# Fitting a helical minibinder to PTS sugar transporter subunit IIB

A binder for this site on PTS sugar transporter subunit IIB has to cover a largely greasy surface while accommodating the polar groups around it. A target helix displays phenylalanine, valine and two methionines, a nearby loop adds two isoleucines, and asparagines, lysines, an aspartate and a histidine lie alongside.

Target sequence: MKIMAICGSGLGSSFMVEMNIKKVLKKLDIEAEVEHSDLSSAIPDTADLFVMAKDIADSARIPDDKLVVLSNIIDINELETKLRVYFQLK

The starting design was a 93-residue minibinder that met the site with its first two helices.

Starting sequence: SLAALLRDYAYLFHAVAAFRDFLLGMKRQGASADAVKEFTDDFKETIREAVEKWRKKHGVSKREAQRLLNELYRMIDAISAEIRREVRELESQ

Modelled complex:
């Protein structure tokens, strides 16, 4: 399974989102490939799940079932909660 | 190409700038100094992987890649130490 972190705010911010995704996946004991990229790479067939900030999600053409939208990219609790929902965990 | 090499090189330094902003956000949210250090260590591993990918993509020597990584680590450690100091001062109030 492949997860793509997309962030439109500032150069290099997607590294932080990718890193937080990896940290949450480790806590949840889930194995997945995690990468980061820019919005132009956010094409539905390039990954199984896309994680991105709210400000760019409206511009992405990603089906809701492949999309996790973060209102605060530094809030690791928000990320964990939304990934638990995606993976159907408690 | 040399242009692509230099662009990817500059991007790594932009990532360090974004790291600083991220740590400042953690401080504002009340993160502990230990949490900042843990995030720093995770970021350093991510940067190590990025430098290795850059090295392979552009045919850069291991020695040159290590020099870049050492420079990025110096910057990351300095930023982290300053913010951890600030966080500890807030905890003592």
């Amino acid at each position: 399974m492949k997860i793509m972190a997309i962030c439109g705010s500032g150069l290099g911010s997607s590294f932080m989102v990718e890193m937080n995704i990896k940290k949450v996946l480790k806590k949840l004991d889930i194995e997945a490939e995690v990468e980061h990229s820019d919005l132009s790479s956010a094409i539905p067939d390039t990954a199984d799940l896309f994680v991105m900030a709210k400000d760019i999600a409206d511009s992405a053409r990603i089906p809701d079932d492949k999309l996790v939208v973060l209102s605060n990219i530094i809030d690791i609790n928000e990320l964990e909660t939304k990934l638990r929902v995606y993976f159907q965990l408690k | 190409s040399l242009a692509a090499l230099l662009r990817d090189y500059a991007y790594l330094f932009h990532a360090v700038a974004a790291f600083r902003d991220f740590l400042l956000g953690m401080k504002r949210q009340g993160a502990s100094a230990d949490a900042v250090k843990e995030f720093t260590d995770d970021f350093k591993e991510t940067i190590r992987e990025a430098v290795e990918k850059w090295r392979k993509k552009h045919g850069v020597s291991k020695r040159e890649a290590q020099r870049l990584l050492n420079e990025l680590y110096r910057m990351i450690d300095a930023i982290s130490a300053e913010i951890r100091r600030e966080v500890r001062e807030l905890e003592s109030q």

All structures and binding outcomes described here were computed, and none was measured. Each variant carried one mutation and was compared with the working design, meaning the best design up to that point.

## Helix 1 and the target's isoleucine loop

The first mutation, Phe22→Trp, changed a binder ring that rested against target Met16, Ile73 and Ile74. The variant's predicted grip on the target tightened greatly, and it became the working design. Tryptophan kept those contacts and also reached target Val17. Its larger ring system probably filled the space between the target's helix and loop more completely.

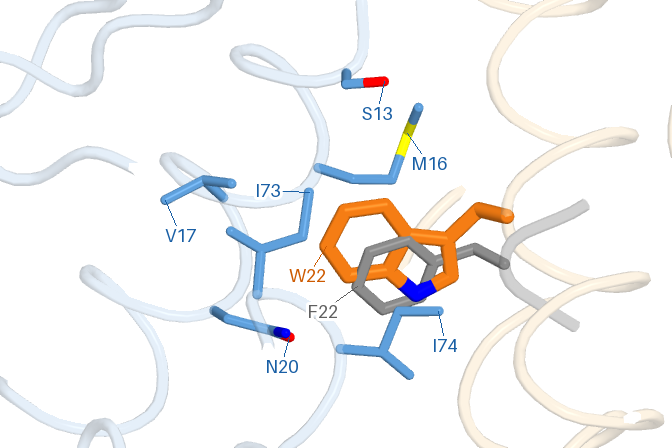
Phe22→Trp is shown with the old side chain in gray, the new one in orange, and target residues including Met16, Val17, Ile73 and Ile74 in blue. Each close-up shows one of several predicted models, with close polar atoms joined by dashes; the text follows the consensus of the predictions, so the two can differ.

One turn along, Met26→Phe replaced a binder residue that only grazed target Ile74. With this mutation, computed binding came out far weaker, so methionine stayed. The phenylalanine did settle against Ile74, but binder Glu38 lost its salt bridge to target Lys23, and binder Lys53 approached the like-charged target Lys22. A rigid ring in place of a flexible chain may have shifted how the binder sat.

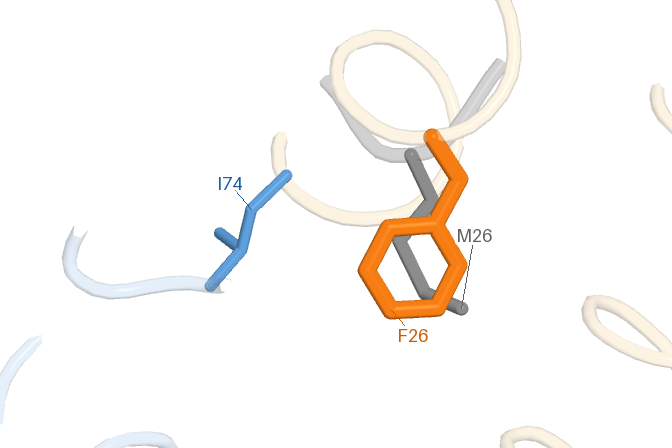
Met26→Phe is shown beside target Ile74.

Binder Gln29 hydrogen-bonded to target Asn72 and leaned on target Ile74. Engineered into the working design, Gln29→Met roughly preserved predicted binding and was not carried forward. Methionine gave up the hydrogen bond and lay against target Ile74 and Asp75, apparently an even trade of polar bonding for packing.

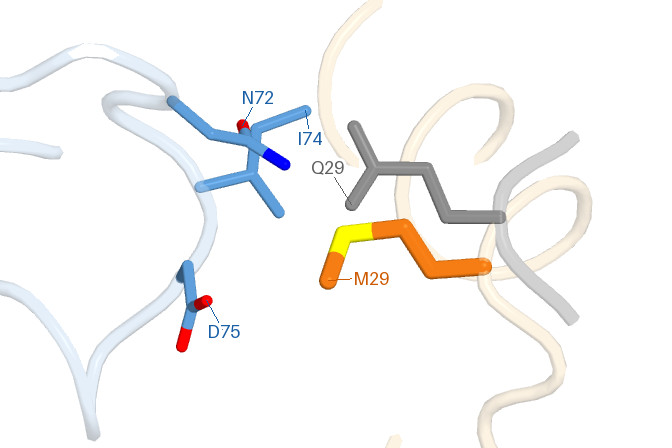
Gln29→Met is shown with target Asn72, Ile74 and Asp75.

## Along the target's helix

On binder helix 2, Thr46→Ala trimmed a side chain that touched target Phe15 and Met19. Relative to the working design, this made a better predicted binder, and the mutation was kept. Alanine touched the same residues, and the gain came even though binder Lys53 moved close to target Lys22. A methyl group plausibly suited this nonpolar spot better than a branched side chain bearing a hydroxyl, and alanine also favors helices.

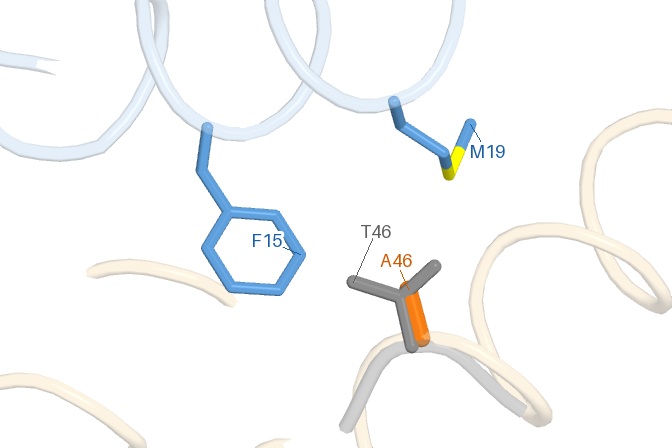
Thr46→Ala is shown against target Phe15 and Met19.

Trp22→Tyr exchanged the binder ring that spanned target Met16, Val17, Ile73 and Ile74. If tested, this variant was expected to come out far behind the working design, which retained tryptophan. Tyrosine formed hydrogen bonds to target Asn20 and the backbone of Ile74 but lost touch with Val17 and Ile73. Binder Gln29 and Glu38 also lost their polar links to the target. New hydrogen bonds must compete with water, and these probably could not repay the lost nonpolar packing.

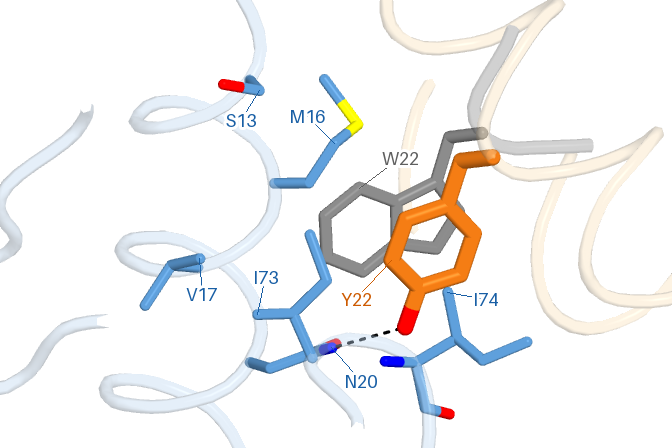
Trp22→Tyr is shown among target Met16, Val17, Asn20, Ile73 and Ile74.

Binder Ala18, on helix 1, sat against target Gly12. The modelled grip of the Ala18→Thr variant neither tightened nor loosened appreciably, and alanine remained. Threonine extended the contact to target Ser13 and Met16. Its polar hydroxyl or its lower helix preference may have offset the extra packing.

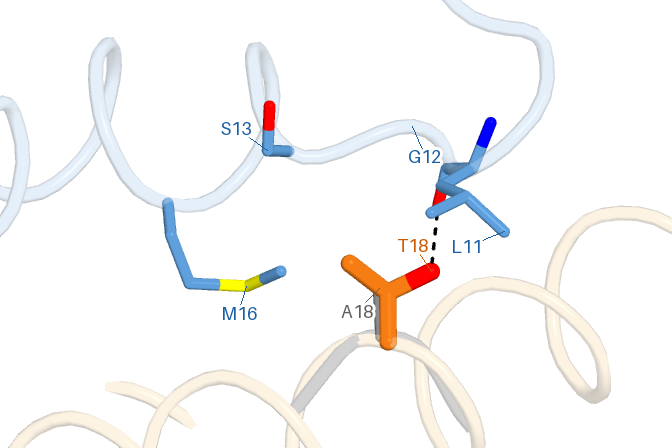
Ala18→Thr is shown with target Leu11, Gly12, Ser13 and Met16.

## The binder's flanks and connecting loop

Trp54→Tyr altered a residue of binder helix 2 that had no lasting contact with the target. With this mutation, predicted binding came out about equal to that of the working design, which was left unchanged. Tyrosine did not engage the target either, so the position was probably too remote for the choice of ring to matter.

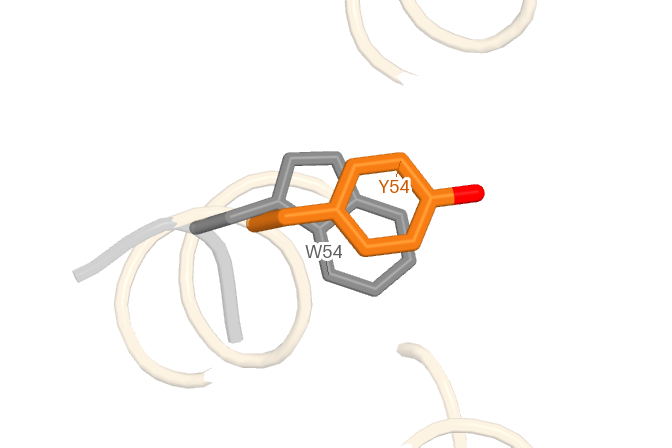
Trp54→Tyr is shown with no target residue near enough to be drawn.

Ala31, in the loop after binder helix 1, likewise made no steady contact. Introduced into the working design, Ala31→Tyr tightened computed binding and was adopted. The tyrosine reached target Ile74, suggesting that a long aromatic side chain could cover nonpolar surface beyond alanine's reach. Elsewhere, binder His14 left target Leu11, and binder Lys53 drew away from target Lys22.

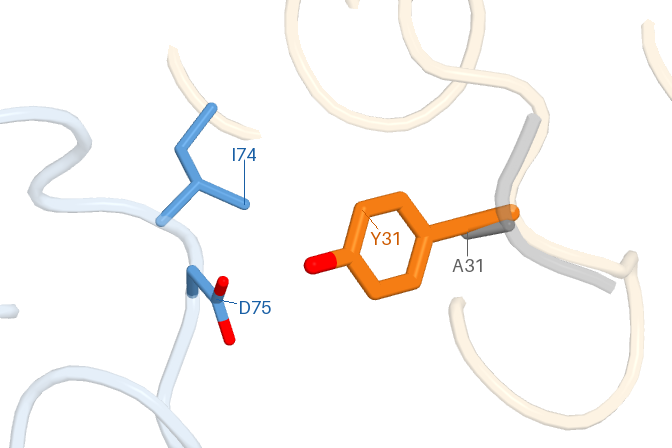
Ala31→Tyr is shown near target Ile74 and Asp75.

## Around the target's methionines and lysines

Phe19→Asp put a charge on binder helix 1, where the ring had been only brushing target Met16. Relative to the working design, the variant was predicted to be an equivalent binder, and phenylalanine was retained. Aspartate also just skimmed Met16, while binder Ala18 gained contact with that methionine. Position 19 was probably exposed enough for a carboxylate to stay hydrated.

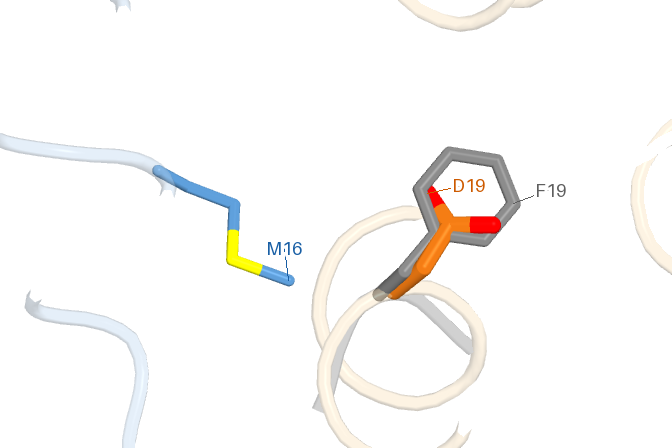
Phe19→Asp is shown beside target Met16.

Trp22→Phe restored the starting residue where the binder's tryptophan touched target Met16, Val17, Ile73 and Ile74, now with Ala46 and Tyr31 present in the binder. In a test, this variant would be expected to fall behind the working design, so tryptophan stayed. The smaller ring lost Val17, mirroring the first variant. This supported the inference that filling the whole space mattered even after other parts of the interface had changed.

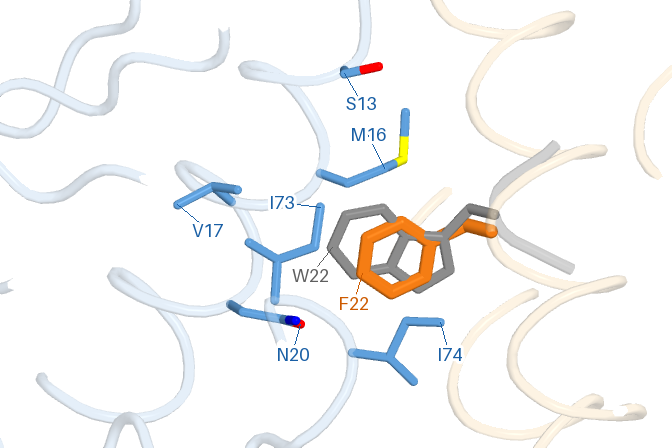
Trp22→Phe is shown among target Met16, Val17, Ile73 and Ile74.

On helix 2, binder Glu38 formed a salt bridge with target Lys23. The predicted grip of the Glu38→Trp variant was essentially unchanged, and the mutation was set aside. Tryptophan found no stable partner, although binder Tyr11 and His14 picked up contacts with target Phe15 and Leu11, respectively. Salt bridges exposed to water often contribute little, and losing this one probably did not by itself explain the earlier large setbacks.

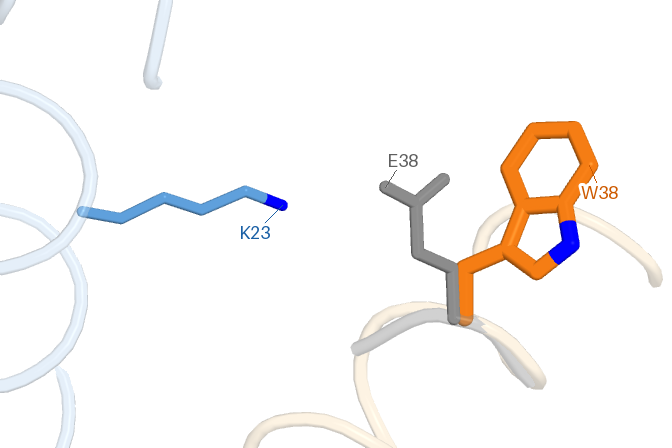
Glu38→Trp is shown with target Lys23.

Ala46→Trp placed a bulky ring where the binder's methyl group met target Phe15 and Met19. Compared with the working design, this made a poorer binder in the model, and alanine was kept. Tryptophan still touched both residues, but binder Ile47 and Ala50 lost target Phe15, and binder Ala18 lost target Gly12. The ring seemed to prop its neighbors away, consistent with alanine having also outperformed threonine.

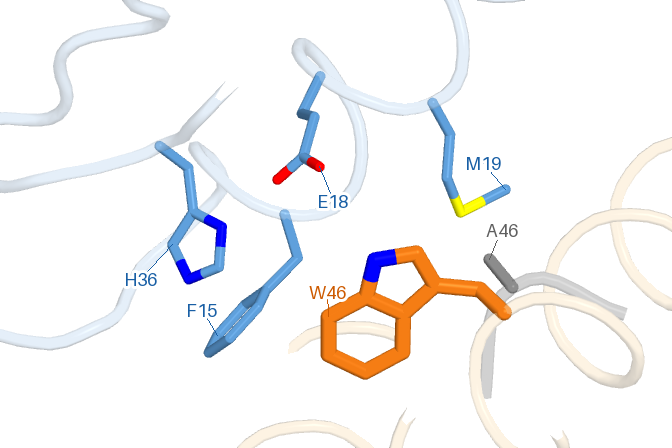
Ala46→Trp is shown with target Phe15, Glu18, Met19 and His36.

Phe19→Trp enlarged the binder ring that lay at the edge of target Met16. If tested, it was expected to finish level with the working design, and it was not taken forward. Tryptophan made fuller contact with Met16, but other contacts shifted, with binder Ile47 and Ala50 leaving target Phe15. Since aspartate, phenylalanine and tryptophan all fared alike, this position appeared to have little influence.

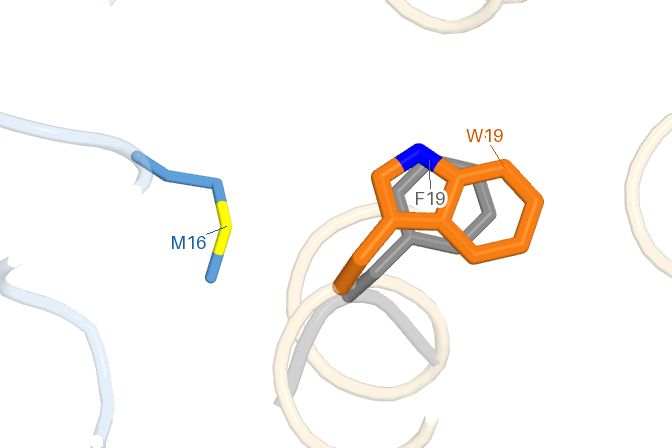
Phe19→Trp is shown next to target Met16.

Glu38→Asp kept the binder's negative charge but shortened the side chain that paired with target Lys23. The variant's computed grip grew neither tighter nor looser, and glutamate stayed. Aspartate made no persistent target contact, presumably for lack of reach. Two very different replacements had now removed the salt bridge without an evident penalty.

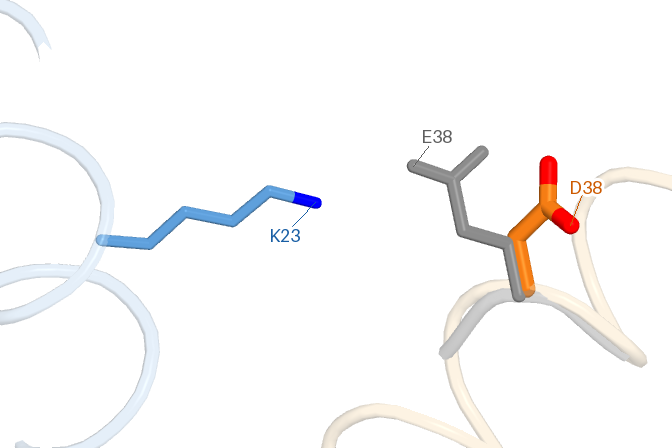
Glu38→Asp is shown with target Lys23.

## The rim of the hydrophobic patch

Gly25→Trp added a side chain where binder helix 1 passed lightly over target Ile74. With this mutation, predicted binding came out far weaker, and glycine was retained. Tryptophan lay against Ile74, but binder Tyr31 lost its own contact there, Gln29 lost its hydrogen bond to target Asn72, and Glu38 lost its salt bridge. The ring probably crowded the target's loop and shifted the binder, a cost that new hydrogen bonds from binder Tyr11 did not make up.

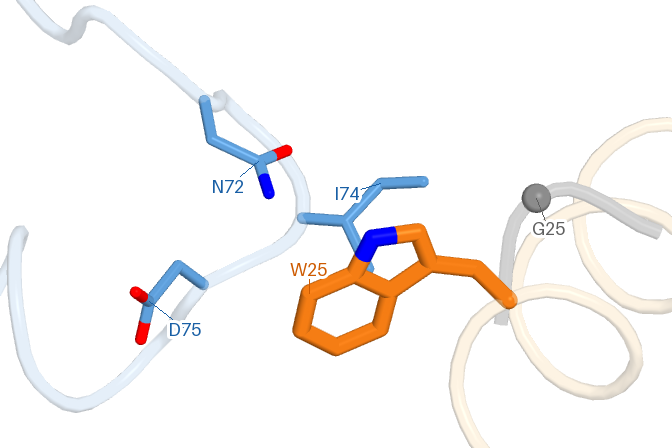
Gly25→Trp is shown with target Asn72, Ile74 and Asp75.

Binder Lys53 had approached target Lys22 in some models but had no steady contact in the working design. Built into that design, the charge reversal Lys53→Glu left modelled binding about the same and was not kept. Glutamate formed no lasting salt bridge, so the charges were probably too distant or too well hydrated to matter much.

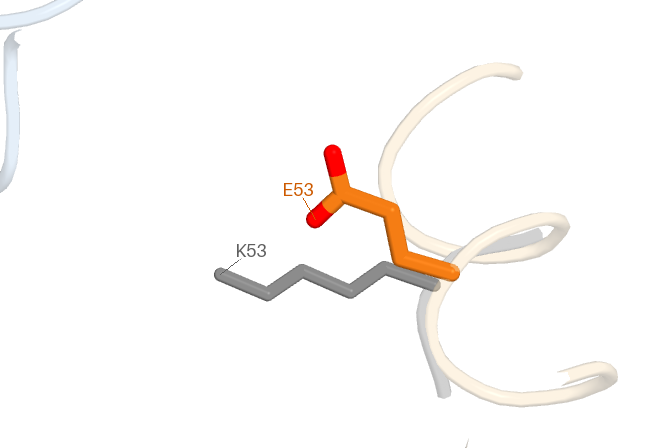
Lys53→Glu is shown with no target residue close enough to appear.

Ala15→Tyr lengthened a residue of binder helix 1 that rested on the target's Phe15. Relative to the working design, it made a better predicted binder and was carried forward. Tyrosine kept that contact and hydrogen-bonded to target His36, taking over a partner from binder Tyr11, while binder Phe19 closed in on target Met16. Because one hydrogen bond replaced another, the gain may have come from better geometry or from the added aromatic surface.

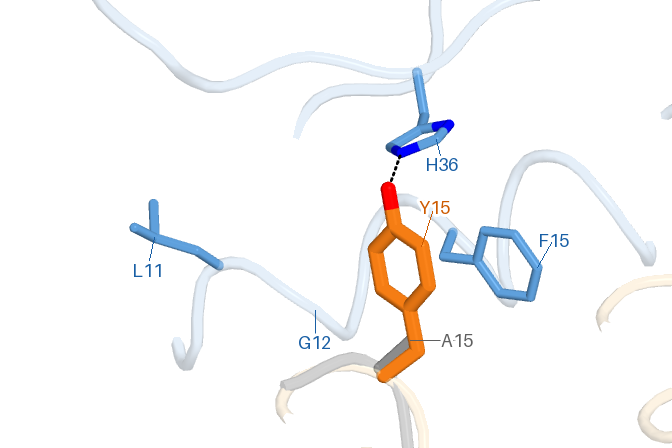
Ala15→Tyr is shown with target Leu11, Gly12, Phe15 and His36.

## The interface as a whole

The best design overall combined Phe22→Trp, Thr46→Ala, Ala31→Tyr and Ala15→Tyr. It was predicted to bind far better than the starting design, and its interface was modelled with confidence.

Final sequence: SLAALLRDYAYLFHYVAAFRDWLLGMKRQGYSADAVKEFTDDFKEAIREAVEKWRKKHGVSKREAQRLLNELYRMIDAISAEIRREVRELESQ

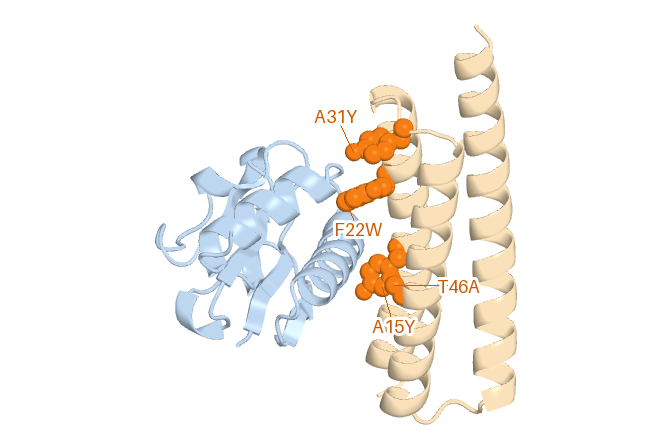
The final complex is shown with the target in pale blue, the binder in pale orange, and the side chains that differ from the start as orange spheres.

The predictions favored close nonpolar coverage, with each side chain sized to the available room. At binder position 22, that meant tryptophan, which bridged target Met16, Val17, Ile73 and Ile74 as neither phenylalanine nor tyrosine did. Tyrosine was preferred to alanine at binder position 31, covering target Ile74, and at position 15, joining target Phe15 to His36. Position 46 did best with alanine, which apparently let binder Ile47 and Ala50 lie against target Phe15. Binder Phe39 and Phe43 covered the target's Met16 and Met19, although they were never varied.

The predictions argued against large rings at binder positions 25, 26 and 46, where the ring touched the target but contacts elsewhere were lost. They were indifferent to the substitutions tried at positions 18, 19, 29, 38, 53 and 54, including the changes of charge. On this target, they favored added bulk or a new hydrogen bond only where the main hydrophobic contacts stayed in place.